# A minibinder against a trafficking protein particle complex subunit

The starting design was a 65-residue minibinder that laid two helices against a trafficking protein particle complex subunit from Tubulinosematidae.

Target sequence: MIIQFFVVNKSGGLIYKYERSSNTPINKLLVLSSTIYSLCTMYDNLFPSQNSLDIKQAIRLNNKVITFYKSPSGVSFVFVATEPCYNIIKVVYQMYSNFVAKDPFYEVDMPIKNDLFNPEPFFNELL

Starting design: NREEEEEKALRKFQRQLARLLFRLFKFFDISPEDYEEAIDEFLEILGLPDDDLREEVEEVFEEEQ

The two are predicted to dock like this:
Amino acid sequence: MIIQFFVVNKSGGLIYKYERSSNTPINKLLVLSSTIYSLCTMYDNLFPSQNSLDIKQAIRLNNKVITFYKSPSGVSFVFVATEPCYNIIKVVYQMYSNFVAKDPFYEVDMPIKNDLFNPEPFFNELL
Amino acid sequence: NREEEEEKALRKFQRQLARLLFRLFKFFDISPEDYEEAIDEFLEILGLPDDDLREEVEEVFEEEQ
Repeated sequence: MIIQFFVVNKSGGLIYKYERSSNTPINKLLVLSSTIYSLCTMYDNLFPSQNSLDIKQAIRLNNKVITFYKSPSGVSFVFVATEPCYNIIKVVYQMYSNFVAKDPFYEVDMPIKNDLFNPEPFFNELL
Repeated sequence: NREEEEEKALRKFQRQLARLLFRLFKFFDISPEDYEEAIDEFLEILGLPDDDLREEVEEVFEEEQ
């Protein structure tokens, strides 16, 4: 069950959020997105020969699993769930690629406003 | 003194990393009893499994609590 989902662009902006039953204040979400940006920046500076992290990693902490995916273009996808979300990364990234990255009216780094990017039904039916 | 400046820069980097990790742990509501295990996992994922770095991160976590 996916509890929260966030998309953070390369510049540290929060471009999408989903929360199943919570409503985290926007200022806390912006701290999260800037923290992800700072970590990615530090990592890229440490390992410049390793381009972008094409990373699919999960960390299990008690009853929650945080799954992280960073695309080659530097967009970060963060899933907070009761199980690892490796199987849903491909679907969500394809949806992002098709309806956001290929949208001629979408400006990179801006919040996602395309209604066709709607992963929430997958969060209710997939693990 | 170049050696002192290098040591100071290294510690500054380690403490900055630790504070970023602490922000993530606070956001995700990681319980303090899980901090040691979670720190180890994050540092391994980042490719930085280093006992000196882990000790500095734990020290910063104690200061921030």

Along binder helix 1, Phe13 and Gln16 met target Met42, Leu20 and Leu24 covered target Thr35 and Leu39, and Phe27 and Phe28 gathered around target Leu32. Ile30 in the following loop rested on target Leu61, while Phe42 and Ile45 of helix 2 lay against Ile59 of the same target strand. Below, residues belong to the binder unless assigned to the target.

All structures were computed, and every effect on binding was judged from a modelled interface rather than measured.

## 1. Position 16

Mutating Gln16 to Arg was expected to enhance affinity, and Arg16 entered the parent sequence, the running best on which each step was built. Glutamine had packed against target Met42, whereas arginine only grazed target Ser38 and Met42. These contacts did not explain the gain.

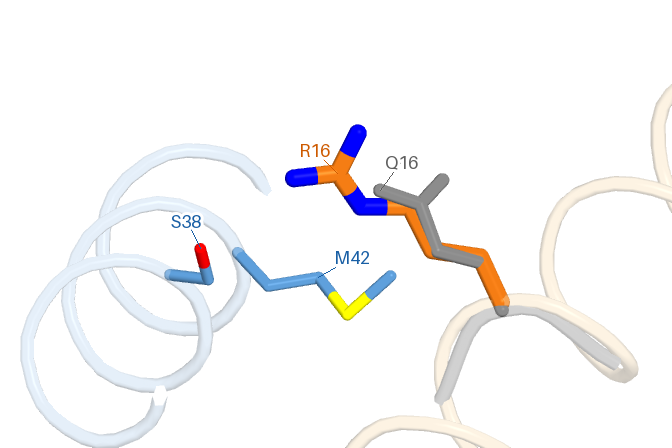
Gln16 to Arg, with the old side chain in gray, the new one in orange, and target Ser38 and Met42 in blue. Only one of the repeated predictions is pictured each time, with dashes for its possible hydrogen bonds; the text goes by what most predictions agree on, which may be fewer bonds.

## 2. Positions 13, 29, 42 and 45

Phe13 to Ile, Asp29 to Gly, Phe42 to Ile and Ile45 to Asp together ranked lower than the parent sequence. Position 13 loosened against target Met42 and Leu46, and position 29 lost a backbone hydrogen bond to target Asn62. Ile42 added target Leu61, and Asp45 formed a salt bridge with target Arg60, but these gains apparently fell short of the losses.

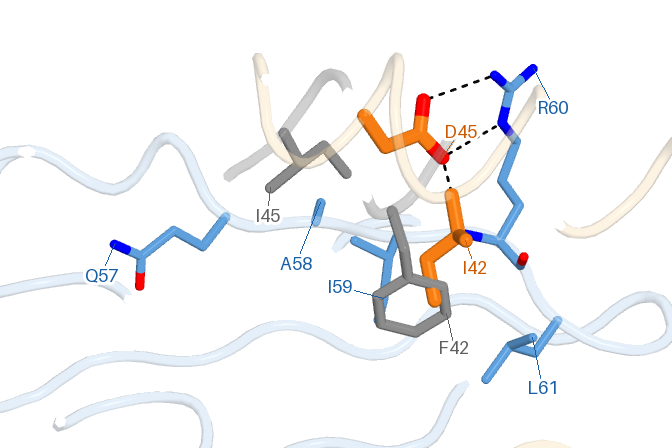
Ile45 to Asp and Phe42 to Ile, beside target Ile59, Arg60 and Leu61.

## 3. Position 38

Ala38 to Asn was expected to reduce affinity. A faint contact from helix 2 to target Leu61 gave way to a hydrogen bond with the backbone of target Asn62. The bond may not have repaid the cost of removing water from the amide, though contacts elsewhere also shifted.

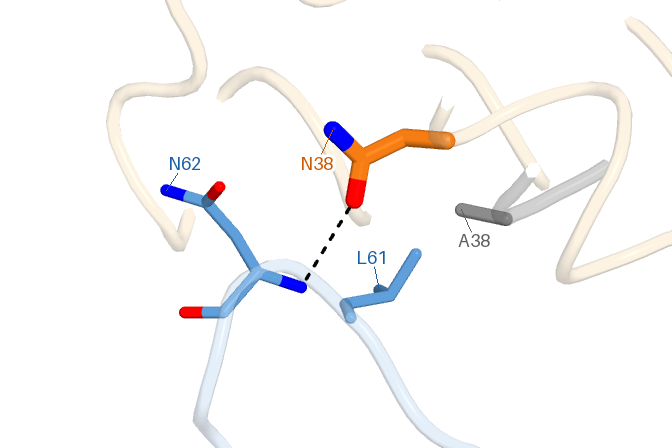
Ala38 to Asn, near target Leu61 and Asn62.

## 4. Position 45

Changing Ile45 to Glu lowered the rank. Glutamate still lay against target Ile59, but a backbone hydrogen bond replaced the packing with target Gln57. As in step 2, a carboxylate may have been poorly suited to this hydrophobic spot.

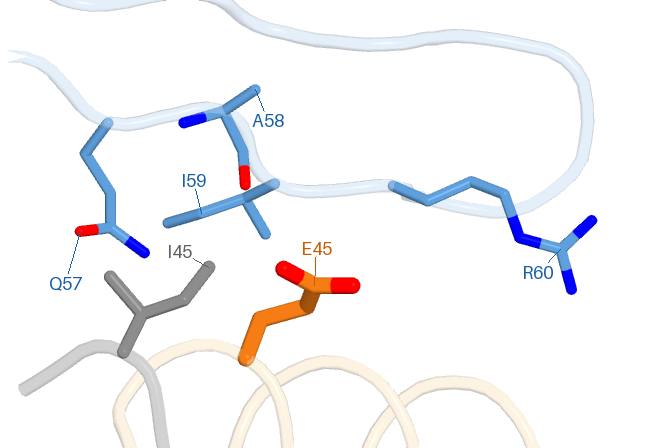
Ile45 to Glu, alongside target Gln57 through Arg60.

## 5. Positions 23, 24, 41 and 42

Arg23 to Met, Leu24 to Tyr, Glu41 to Tyr and Phe42 to Met gave a design that ranked far lower. It could not be placed reliably on the target. Leu24 had fitted against target Thr35 and Leu39, where tyrosine may have been too bulky, but positions 41 and 42, both partners of target Ile59, changed too.

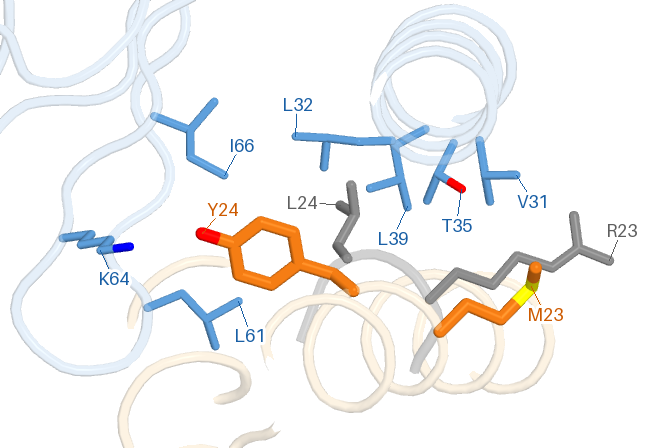
Leu24 to Tyr and Arg23 to Met, with target Val31, Thr35 and Leu39.

## 6. Positions 24, 38, 41 and 46

Combining Leu24 to Val, Ala38 to Ser, Glu41 to Val and Leu46 to Met was expected to reduce affinity sharply. The binding geometry became uncertain. Valine is shorter than leucine and less favorable in helices, so it may have weakened the fit against target Thr35 and Leu39, although its effect was not isolated.

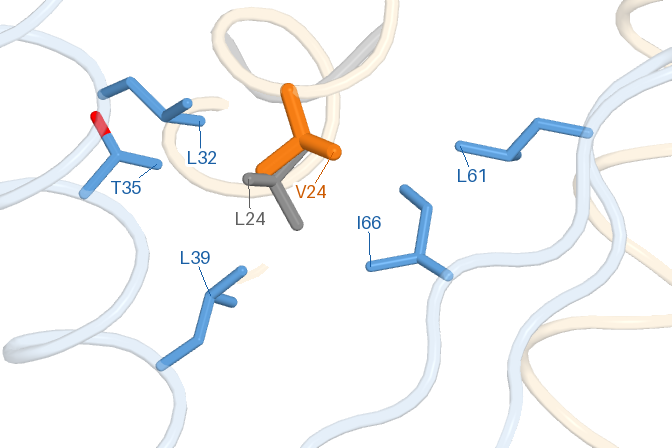
Leu24 to Val, among target Thr35, Leu39 and Leu61.

## 7. Positions 20, 27, 28 and 29

With Leu20 to Met, Phe27 to Tyr, Phe28 to Ala and Asp29 to Glu, the binder ranked much lower. No dependable complex emerged. Alanine removed the ring that had covered target Leu32 and Ile66, one plausible cause among the four mutations.

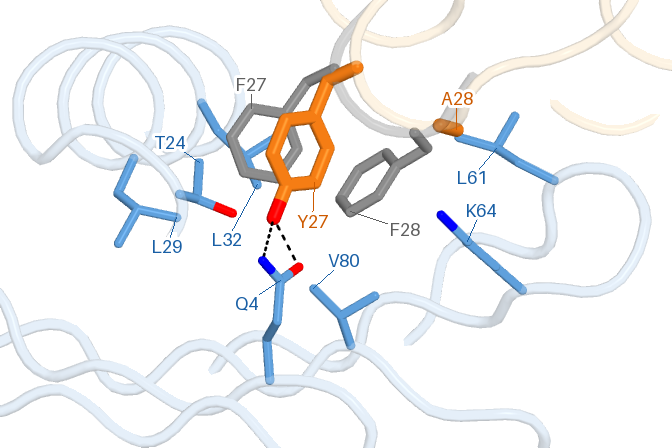
Phe27 to Tyr and Phe28 to Ala, around target Leu29, Leu32 and Val80.

## 8. Positions 16, 27, 28 and 45

Arg16 to Ile, Phe27 to Trp, Phe28 to Gln and Ile45 to Met brought a large drop in predicted affinity. The new contacts could not be assigned with confidence. Both phenylalanines had lain against target Leu32, and enlarging one while making the other polar may have disrupted that cluster.

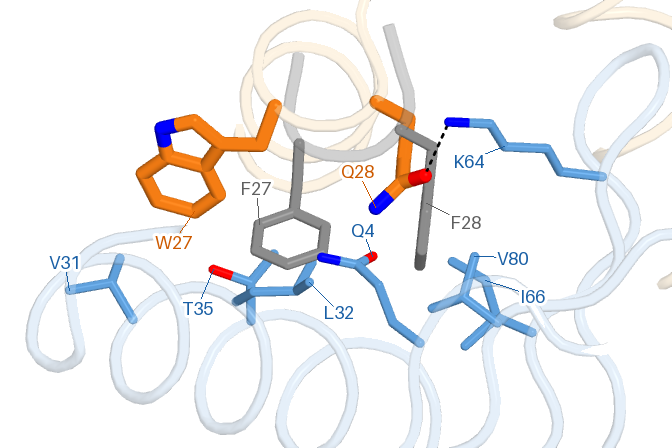
Phe28 to Gln and Phe27 to Trp, with target Val31, Leu32 and Ile66.

## 9. Position 13

On its own, Phe13 to Ile ranked lower. The ring had spanned Met42 and Leu46 on the target helix, while isoleucine merely brushed target Met42. This suggested that the site needed the reach and broad face of an aromatic side chain.

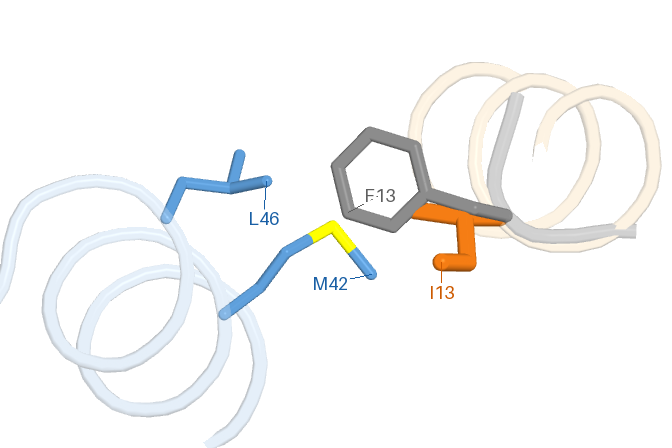
Phe13 to Ile, opposite target Met42 and Leu46.

## 10. Positions 3, 18, 38 and 41

Glu3 to Ser, Ala18 to Gly, Ala38 to Val and Glu41 to Asp were jointly expected to reduce affinity. Val38 settled against target Leu61, but Asp41 gave up target Ile59 and scarcely reached target Arg60. Positions 3 and 18 made no lasting target contact, although glycine could have destabilized helix 1.

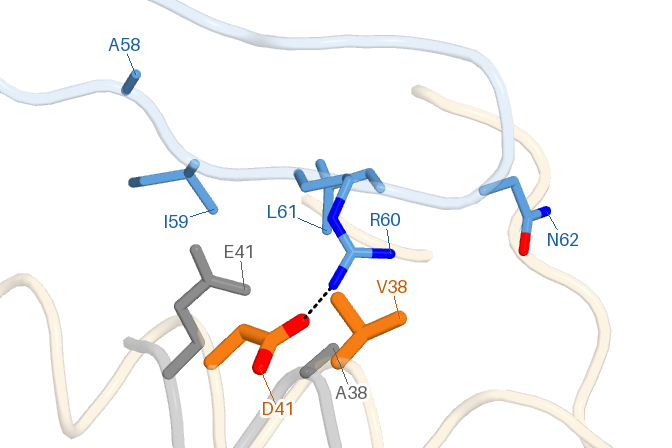
Ala38 to Val and Glu41 to Asp, beside target Ile59, Arg60 and Leu61.

## 11. Positions 20, 27, 30 and 41

The variant carrying Leu20 to Asp, Phe27 to Tyr, Ile30 to Gln and Glu41 to Gln ranked far lower. Its placement was unresolved. Leu20 had covered target Thr35, Ser38 and Leu39, and Ile30 target Leu61, so charged or polar replacements plausibly undermined hydrophobic packing.

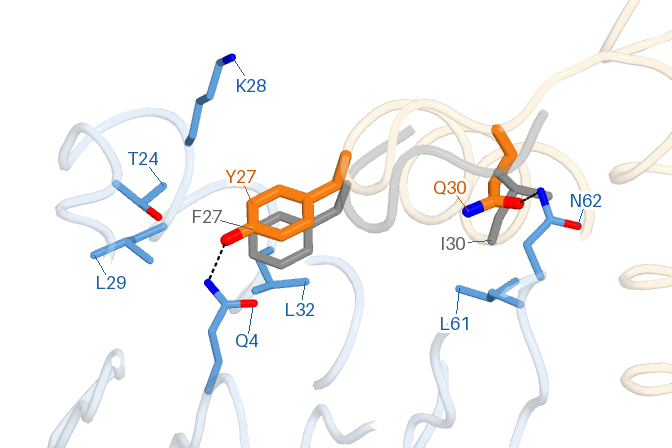
Phe27 to Tyr and Ile30 to Gln, near target Lys28, Leu32 and Leu61.

## 12. Positions 13, 27, 29 and 45

Phe13 to Ile, Phe27 to Met, Asp29 to Leu and Ile45 to Trp were expected to reduce affinity greatly. No trustworthy arrangement was found. Ile13 had already been unfavorable alone, and losing a ring at target Leu32 or crowding target Ile59 may have compounded the harm.

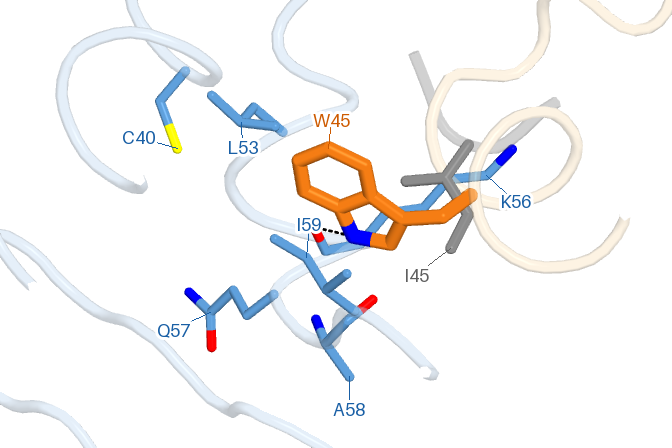
Ile45 to Trp, with target Lys56, Gln57 and Ile59.

## 13. Positions 17, 28, 38 and 46

Leu17 to Ile, Phe28 to Tyr, Ala38 to Asn and Leu46 to Phe ranked higher, and all four joined the parent sequence. Tyr28 kept a ring on target Leu32, traded target Ile66 for Leu61, Lys64 and Val80, and hydrogen-bonded to target Gln4. Phe46 packed against target Tyr43 and Ile59, where leucine had made only glancing contacts, and Ile17 stayed on target Met42.

Asn38 hydrogen-bonded to the backbone and side chain of target Asn62. Since it had ranked lower alone, it either benefited from its new neighbors or was outweighed by them.

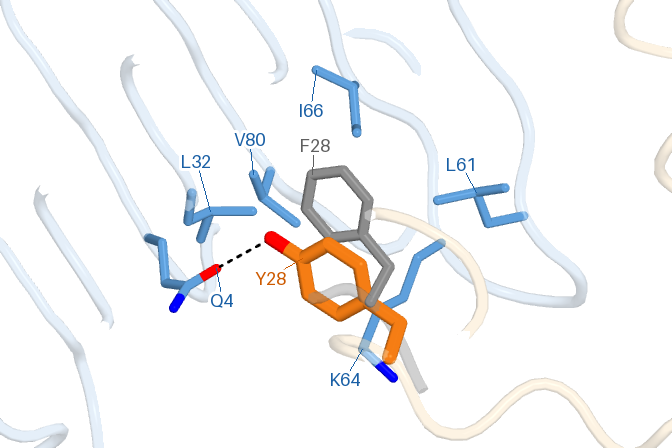
Phe28 to Tyr, among target Gln4, Leu32, Leu61, Lys64 and Val80.

## 14. Positions 24, 34, 38 and 47

After Leu24 to Phe, Asp34 to Gln, Asn38 to Lys and Gly47 to Phe, the design ranked far below the new parent sequence. It had no well-defined seat on the target. Phenylalanine may have overfilled the space among target Thr35, Ile36 and Leu61, and the mutations at 34 and 38 replaced hydrogen-bond partners of target Asn62.

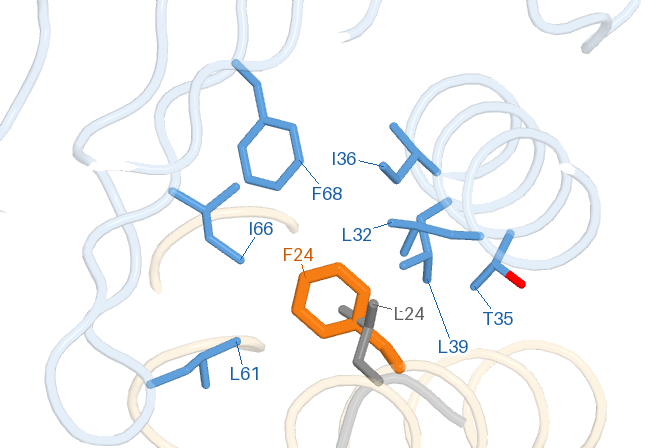
Leu24 to Phe, with target Thr35, Ile36, Leu39 and Leu61.

## 15. Positions 20, 23, 34 and 46

Leu20 to Gln, Arg23 to Lys, Asp34 to Glu and Phe46 to Leu lowered the expected affinity. Gln20 retained its predecessor's contacts and added target Met42, and Glu34 still bonded to target Asn62. However, Lys23 drew back from target Thr35 and Leu46 lost target Ile59. Thinner packing and a polar amide beside target Leu39 were both possible costs.

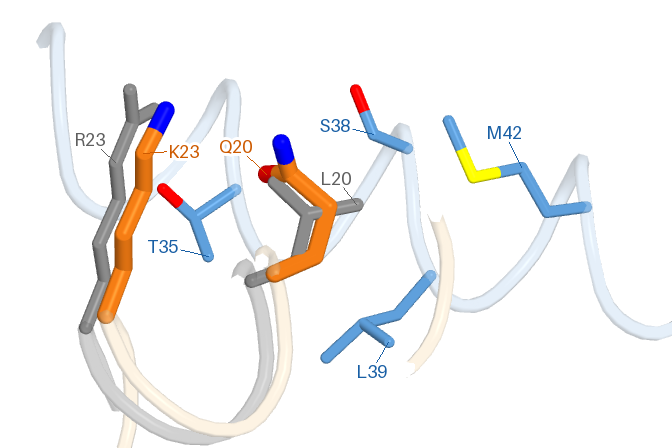
Leu20 to Gln and Arg23 to Lys, facing target Thr35, Ser38, Leu39 and Met42.

## 16. Positions 13, 17, 38 and 48

Together, Phe13 to Leu, Ile17 to Leu, Asn38 to Met and Leu48 to Ile ranked much lower. Leu17 kept target Met42, but Leu13 lost target Leu46, and Ile48 left target Phe47. Met38 exchanged the hydrogen bonds to target Asn62 for packing there and on target Leu61. Losses at several sites probably added up.

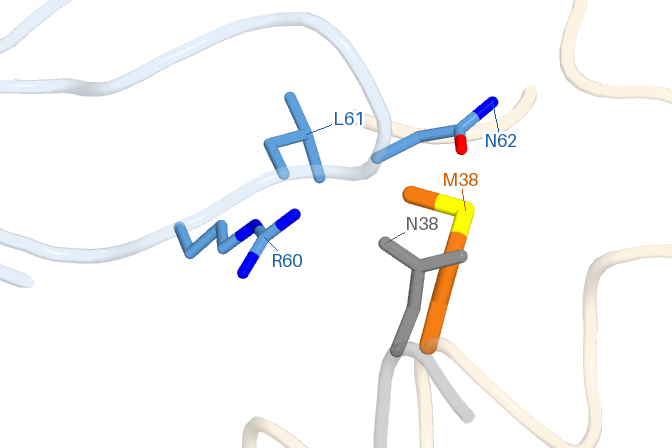
Asn38 to Met, beside target Arg60, Leu61 and Asn62.

## 17. Position 37

Glu37 to Arg left the rank essentially unchanged and was not kept. Glutamate had made no persistent contact, whereas arginine hydrogen-bonded to target Asn62. That residue already had partners in Asp34 and Asn38, so another may have added little.

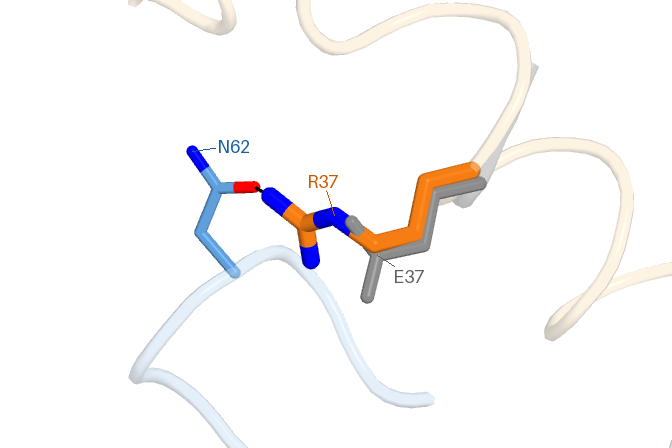
Glu37 to Arg, near target Asn62.

## 18. Positions 20, 27, 28 and 41

Leu20 to Tyr, Phe27 to Arg, Tyr28 to Leu and Glu41 to Asp were expected to reduce affinity severely. The modelled complex was too uncertain to interpret. The mutations removed both rings at target Leu32, along with the hydroxyl directed at target Gln4, which may have contributed.

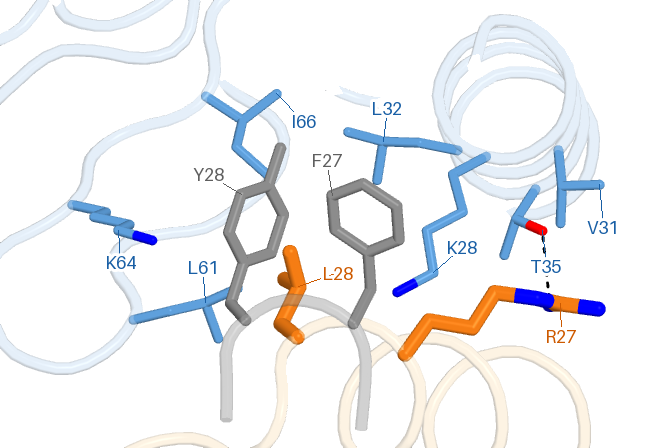
Tyr28 to Leu and Phe27 to Arg, around target Lys28, Leu32 and Lys64.

## 19. Positions 35, 41, 47 and 50

Tyr35 to Trp, Glu41 to Asn, Gly47 to Glu and Asp50 to Gly ranked higher and were retained. Position 41 lost its salt bridge with target Arg60, position 47 still only skimmed target Phe47, and positions 35 and 50 remained without stable target contacts. Elsewhere, Asn38 gained target Leu61, and Ile45 moved from target Ala58 to Tyr43. Helix 2 may have resettled, but the mutated residues' own contacts did not account for the gain.

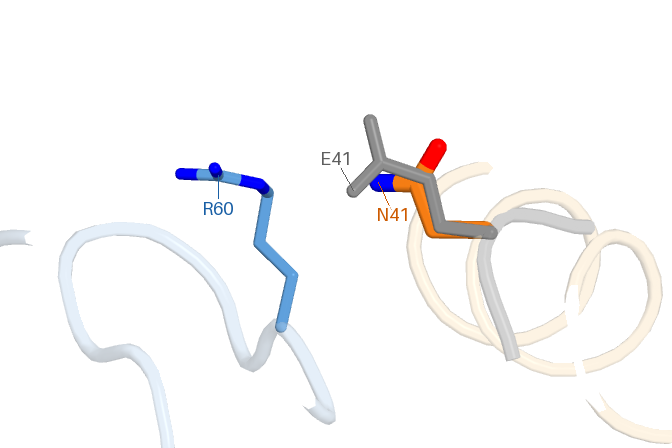
Glu41 to Asn, next to target Arg60.

## The resulting design

Step 19 gave the best design overall, combining the mutations of steps 1, 13 and 19. It ranked far higher than the start, and its interface was predicted with confidence.

Final design: NREEEEEKALRKFQRRIARLLFRLFKFYDISPEDWEENIDNFLEIFELPGDDLREEVEEVFEEEQ

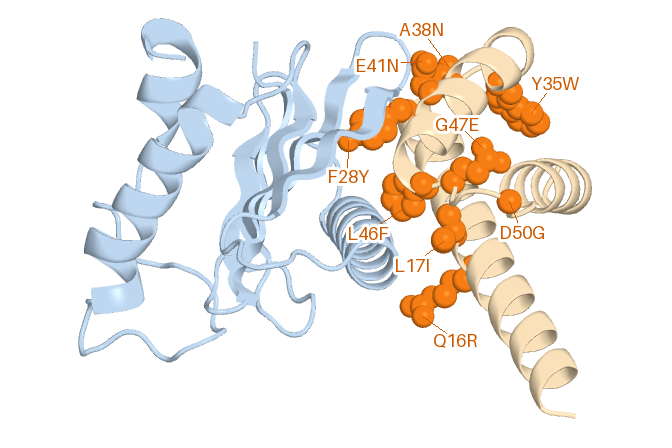
The whole final complex, with the target in pale blue, the binder in pale orange and side chains that differ from the start as orange spheres.

## What the target favored

The predictions favored a hydrophobic face on helix 1: an aromatic ring at 13 over target Met42 and Leu46, leucines at 20 and 24 against target Thr35 and Leu39, and rings at 27 and 28 around target Leu32, with Tyr28 also reaching target Gln4. Arginine was preferred to glutamine at 16, the only gain traced to a single mutation.

Beyond that helix, the best design placed Ile30 on target Leu61 and offered the short polar side chains of Asp34 and Asn38 to target Asn62, although Asn38 succeeded only in combination. Hydrophobic Phe42, Ile45, Phe46 and Leu48 covered target Leu39, Tyr43, Leu46 and Phe47.

The predictions argued against losing the ring at 13 or placing an acid at 45. Resizing Leu24, making position 20 polar and removing the ring at 27 or 28 also looked unfavorable, though only combined mutations tested these. An added hydrogen bond or salt bridge did not by itself ensure better predicted affinity.